The target is a MaoC-like domain-containing protein from Bacillaceae.

Target sequence: MISFYEEMEIEITEHLVKQYAAVSGDTNPIHLLKAAANQAGFPIQVAHGMLSMAMGAKIISPLLLNGWMLSNYKMTFSSPLFVYDILRLKTEMVTQTNQRISLKAIGENQHRDRVVCGKIEFRNE

Starting minibinder sequence: MDFFDKLLGEPPKDKKGKQKRLLERAFAKLEDVPYDATVTIEVGKDYFIVTKVDDEGREETVKVTEDQ

Structure prediction before any mutation:
Amino acid sequence: MISFYEEMEIEITEHLVKQYAAVSGDTNPIHLLKAAANQAGFPIQVAHGMLSMAMGAKIISPLLLNGWMLSNYKMTFSSPLFVYDILRLKTEMVTQTNQRISLKAIGENQHRDRVVCGKIEFRNE
Amino acid sequence: MDFFDKLLGEPPKDKKGKQKRLLERAFAKLEDVPYDATVTIEVGKDYFIVTKVDDEGREETVKVTEDQ
């Protein structure tokens, strides 16, 4: 039986967001330029919501290395995450059988505002 | 080592490596989402189905495959 409870903190730097923009191809100026973010009504550049989902994929790497295969990954993006915010992601096991693992994922910023929540499911093969 | 290798670790050559490459492609194919949106990645044998649903219920679906 695997007990799985992981937390990670990620500082959302300009460098990290620029790297993600390059690999994803999403170069919308609201992520890269403060002036563009200001014109869109944000105080500073907005991180990609999909960056948070990509970080969630990192937290599940130990299960992938231990013989579990991803079957479903769902994430809801409820609040903006800004450059220089700190994203705190944690996962908790909800269910585990010999064939399936289900995790709940929650992400909050440094003010404890919910920015993402999701569910990650695996099957054993 | 590229961004996803640093993020997810170097892929093994088996089924886990294929799944990792498909995940990377899923992230590379999608424009970002508006707030109050949901993204779902459903995993098939050699593909992912990525569905985005915005706060008005508008749905966009993309199939991600490994080009061979």

Every structure and binding effect described here is computed, not measured.

Introducing Leu7Arg and Val43Leu into the binder leaves its predicted affinity about unchanged. Leu7, in the first helix, rests against the target's Ala54, Met55 and Lys58. Arginine keeps Met55, reaches Leu16 and hydrogen-bonds to Gln19, an apparently even trade. In the binder's first strand, Leu43 repeats valine's contacts with target Leu70 and Ser71. The starting design remains the current lead.

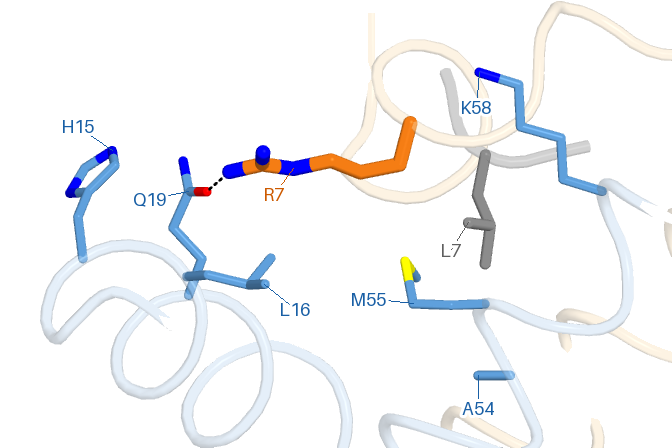
Leu7Arg near target Leu16, Gln19 and Met55, with the old side chain gray, the new one orange and target residues blue. Each close-up shows one of several predicted models, with close polar atoms joined by dashes; the description keeps to bonds found in a majority of the models.

The binder bearing Ala28Phe is predicted to perform like the current lead. Alanine, in the second helix, only grazes the target's Val23 and Ser24, while phenylalanine covers both and Tyr20. Binder Asp32, however, loses its hydrogen bonds to the backbone of target Gly49 and Met50, which may offset the extra packing.

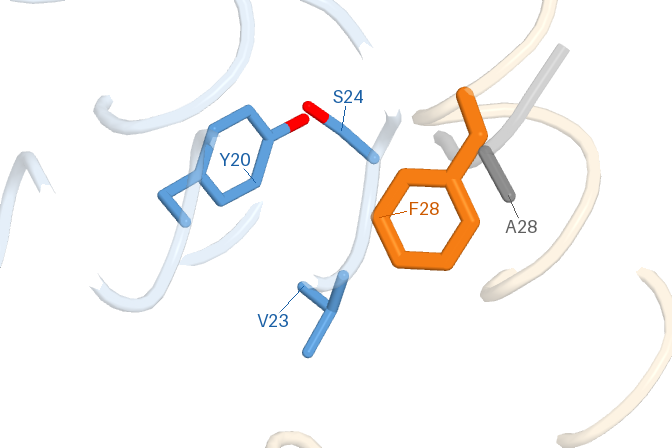
Ala28Phe beside target Tyr20, Val23 and Ser24.

Swapping in Leu30Phe is expected to give an equally good binder. This loop leucine only brushes the target's Met50, and the ring merely adds a glancing contact with Asp26. The extra bulk seems to find little to grip.

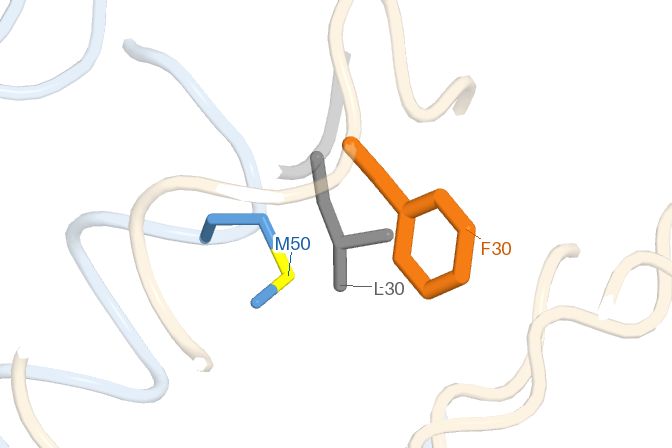
Leu30Phe near target Met50.

Checked in silico, Phe3Tyr with Ile41Tyr looks like a major downgrade. In the current lead, Phe3 lies against the target's Leu16, Gln19, Tyr20 and Val23, while Ile41 meets Met53 and pairs backbones with Tyr73. The variant cannot be reliably placed on the target. A hydroxyl in a greasy patch or crowding along the strand could be responsible, but the two are not separated.

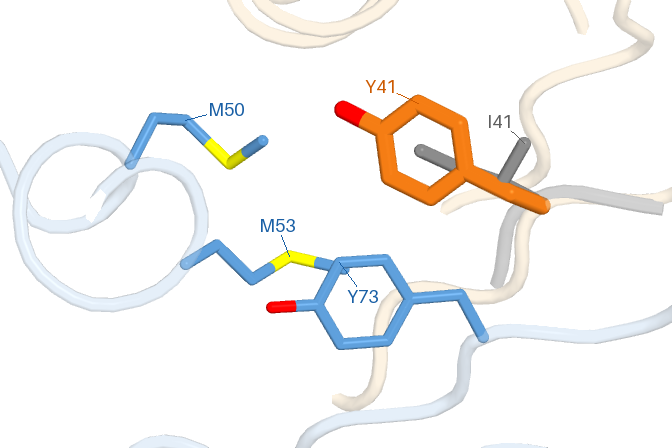
Ile41Tyr with target Met50, Met53 and Tyr73.

The short version for Gln19Trp with Ala28Leu: likely no change in binding. The binder's Gln19, in the second helix, touches target Met69 and Leu70 and hydrogen-bonds to the Leu70 backbone. Tryptophan retains only Met69. Leu28 sits more fully against target Val23 and Ser24, perhaps compensating.

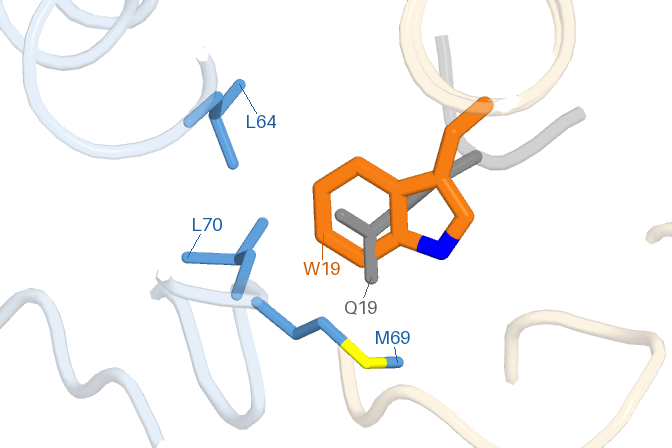
Gln19Trp near target Leu64, Met69 and Leu70.

Introducing Glu31Lys and Asp36Asn raises predicted affinity, and both are carried forward. Glu31, in the loop, lies just within reach of the target's Asp26, whereas lysine settles against Gly25 and Asp26. Asn36 preserves the backbone pairing with target Phe77. Both substitutions remove negative charge, which plausibly suits a loop passing an aspartate, though neither is tested alone.

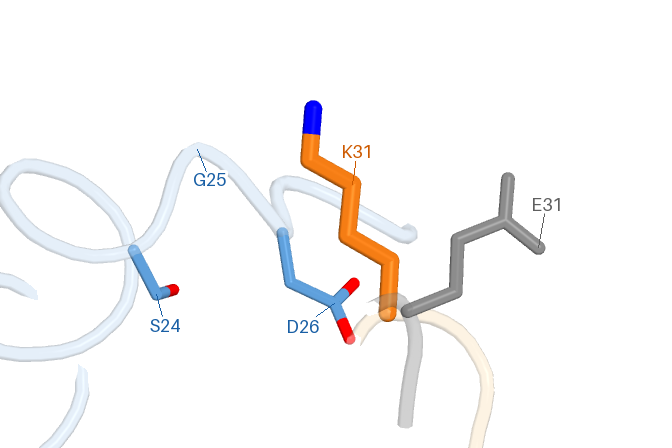
Glu31Lys beside target Ser24, Gly25 and Asp26.

The binder bearing Leu30Met outperforms the current lead in prediction and replaces it. In this background, both leucine and methionine contact the target's Met50, so the contacts at this position do not explain the gain. An unbranched, flexible chain may fit more comfortably, and binder Phe4 also picks up target Tyr20.

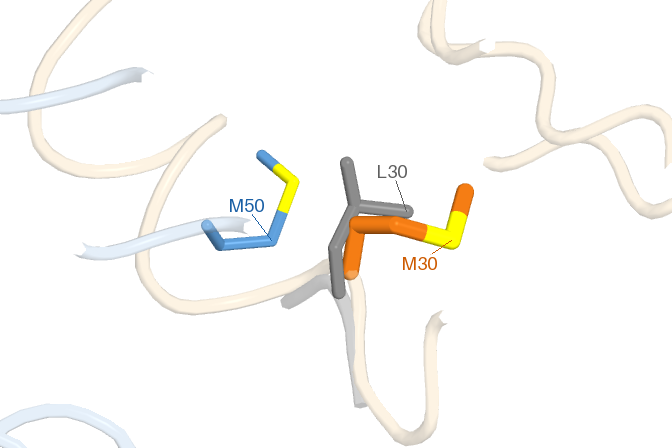
Leu30Met against target Met50.

Swapping in Lys31Leu and Ala37Val is expected to weaken binding. Lys31 now hydrogen-bonds to the backbone of target Ser24 and touches Gly25 and Asp26; leucine keeps only Asp26. In the strand, Val37 retains its pairing with target Phe77 and adds side-chain contact. Losing a charged hydrogen-bond donor beside an aspartate is a plausible cost, although valine could also contribute. The current lead stands.

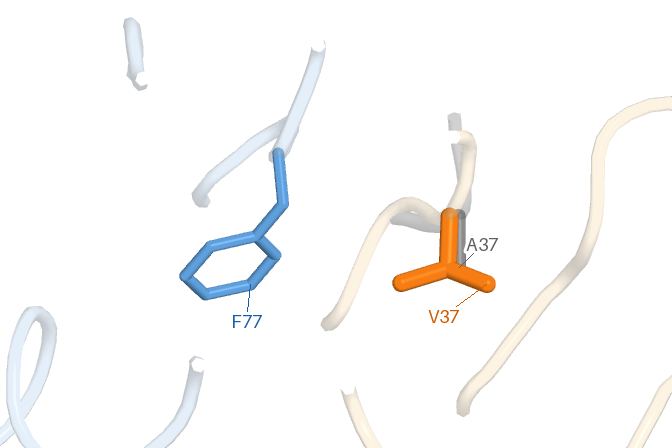
Ala37Val beside target Phe77.

Checked computationally, Leu7Phe looks like a wash. Leucine touches the target's Ala54 and Met55, and phenylalanine only Met55. Binder Phe4 takes over the Ala54 contact, suggesting that the first helix can redistribute its packing at little cost.

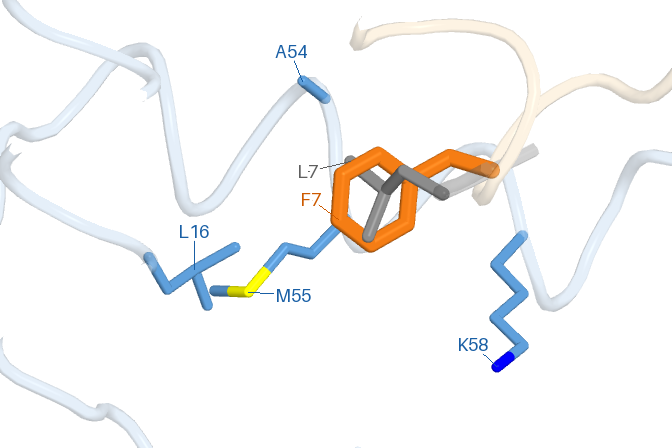
Leu7Phe near target Leu16, Ala54, Met55 and Lys58.

For Phe3Ile with Phe27Ile, the prediction in brief is no real change. Ile3 keeps the target's Gln19 and Val23 but gives up Leu16 and Tyr20. In the second helix, Ile27 holds target Met50, Met53 and Ala54 but loses Ala57, Tyr73 and a backbone hydrogen bond to Tyr20. Smaller hydrophobic side chains apparently suffice, despite their shorter reach.

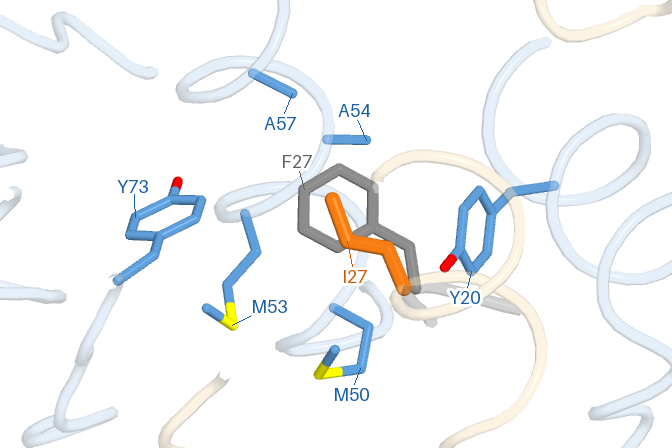
Phe27Ile among target Tyr20, Met50, Met53, Ala54, Ala57 and Tyr73.

Introducing Ala26Ile and Tyr35Phe lowers predicted affinity, so neither is kept. Ala26, in the second helix, skims the target's Met50, and isoleucine makes no lasting target contact. Loop residue Tyr35 spans target Phe42, Ser79 and Pro80, whereas phenylalanine reaches only Phe42. The hydroxyl may help seat the ring, or the branched isoleucine may disturb its helix.

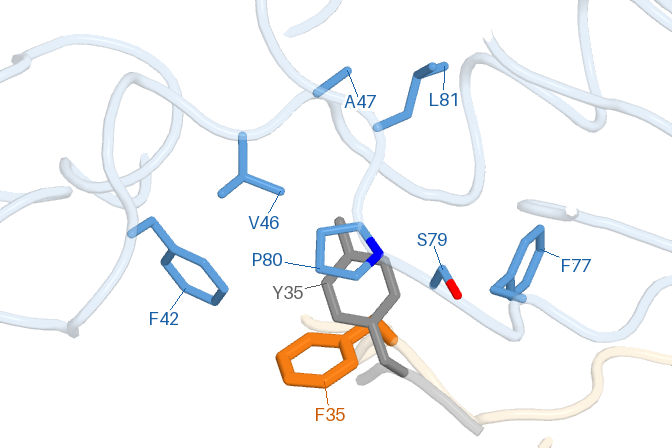
Tyr35Phe near target Phe42, Ser79 and Pro80.

The binder bearing Lys20Met and Pro34Ile is predicted to beat the current lead, and takes its place. In the second helix, Met20 exchanges lysine's hydrogen bond to target Ser61 for packing. Pro34 hardly meets target Phe77, but isoleucine engages target Ile30 and Val46, and neighboring Val33 gains a backbone hydrogen bond with target Gly49. Better hydrophobic burial and a loop freed from proline's constraint could both help, though Met20 may share the credit.

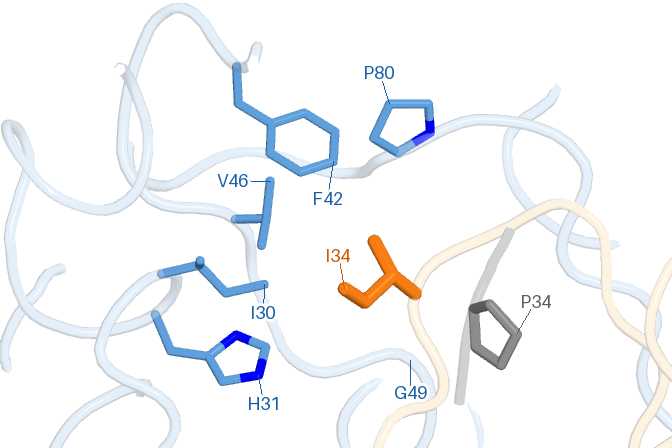
Pro34Ile near target Ile30, Val46 and Gly49.

Swapping in Leu23Met and Ala26Trp is expected to leave a far weaker binder. In the second helix, Met23 keeps target Leu70 but trades Ile60 for Ala57, and Trp26 presses against target Met50. Meanwhile, binder Phe3 loses target Leu51, and Leu7 loses Ala54 and Lys58. The large indole may wedge the helices out of position, although methionine's part is unresolved. Both substitutions are dropped.

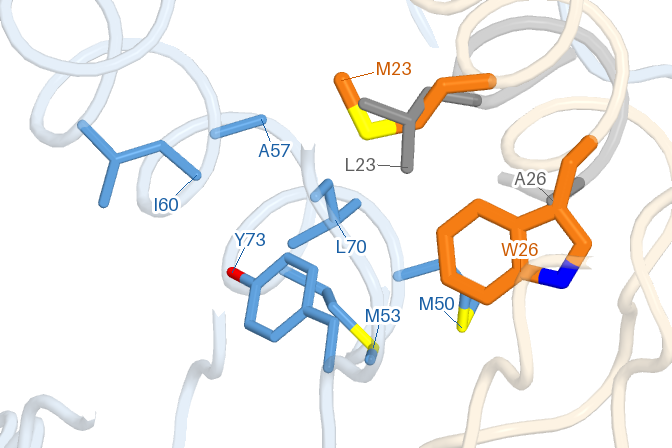
Leu23Met and Ala26Trp among target Met50, Ala57, Ile60 and Leu70.

In silico, Ala28Thr comes out level with the current lead and is not adopted. Alanine already touches the target's Ser24 in this background, and threonine does the same. Like phenylalanine and leucine earlier, it points to a permissive position.

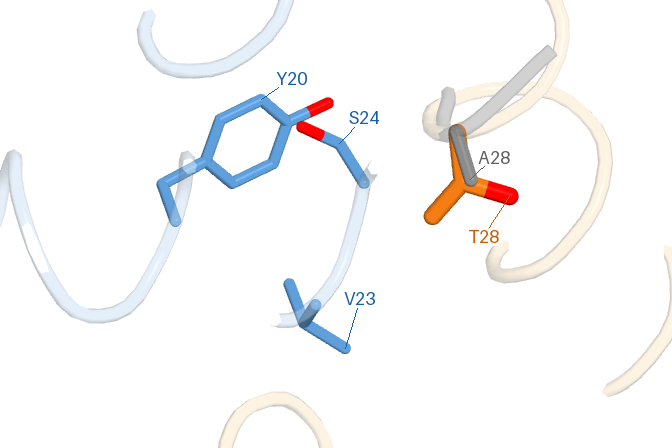
Ala28Thr beside target Tyr20, Val23 and Ser24.

The short version for Lys16Ala with Ala28Thr: likely better binding. Lys16, in the second helix, has only marginal contact with the target's Leu64 and Leu65, whereas alanine nestles against Leu64. Thr28 again touches target Ser24. Since threonine alone makes no clear difference, the gain probably comes from Ala16, alone or in concert with it, perhaps by removing a charge beside two leucines. This becomes the current lead.

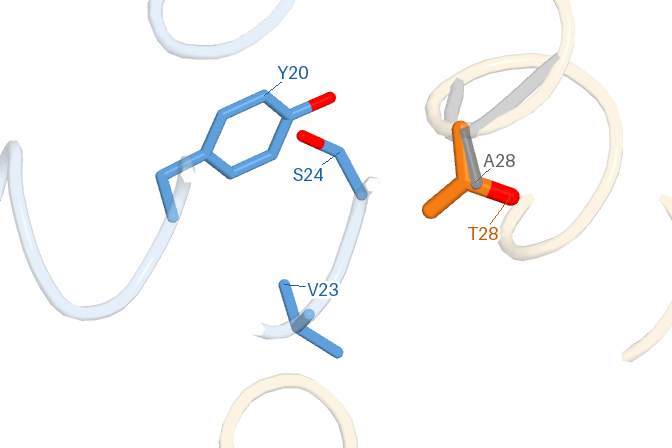
Ala28Thr near target Tyr20, Val23 and Ser24, in the design that also carries Lys16Ala.

Introducing Phe3Ile and Glu42Thr has no clear effect on predicted affinity, and the current lead stays. This time Ile3 keeps the target's Leu16 and Tyr20 and releases Gln19 and Val23, again suggesting that a ring is optional. Strand position 42 only skirts target Ser71 and Asn72 with either side chain.

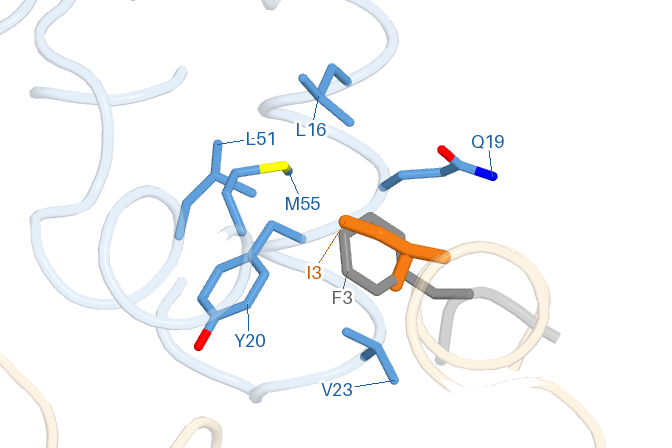
Phe3Ile among target Leu16, Gln19, Tyr20 and Val23.

The best design overall carries Lys16Ala, Lys20Met, Ala28Thr, Leu30Met, Glu31Lys, Pro34Ile and Asp36Asn. It is predicted to bind far better than the starting design, with a confidently modelled interface.

Final sequence: MDFFDKLLGEPPKDKAGKQMRLLERAFTKMKDVIYNATVTIEVGKDYFIVTKVDDEGREETVKVTEDQ

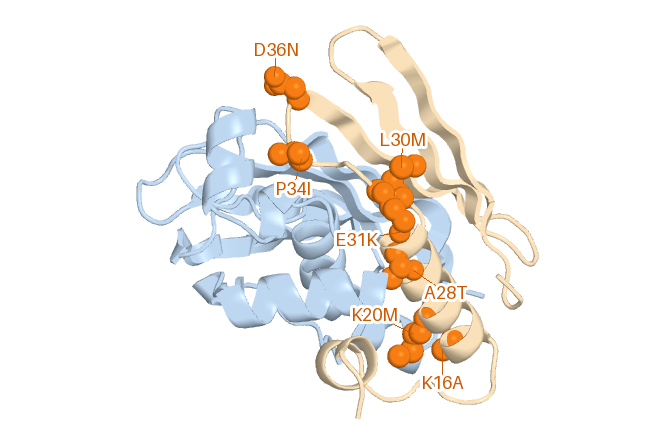
The final complex, with the target pale blue, the binder pale orange and the substituted side chains as orange spheres.

The predictions favor a binder that combines hydrophobic helix faces with strand pairing. Binder positions 3, 7 and 27 cover the target's helical surface around Tyr20, Val23, Met53, Ala54 and Met55, and Leu23 meets target Leu70. Isoleucine serves at 3 and 27, and position 7 accepts even arginine. Binder Asn36, Ala37, Val39 and Ile41 pair with the backbone of target Phe77, Met75 and Tyr73, with the valine and isoleucine side chains against Met53.

In the connecting loop, the predictions favor flexible Met30 at target Met50, positive Lys31 by Asp26, hydrophobic Ile34 at Ile30 and Val46, and Tyr35 across Phe42 and Pro80. They also favor small, nonpolar Ala16 beside target Leu64, while binder positions 28 and 42 appear forgiving.

The changes to avoid are less certain, because each comes from a paired substitution: enlarging Ala26, replacing Lys31 with leucine, removing the Tyr35 hydroxyl, and placing tyrosines at 3 and 41 together. Added bulk alone does not reliably improve predicted binding to this target.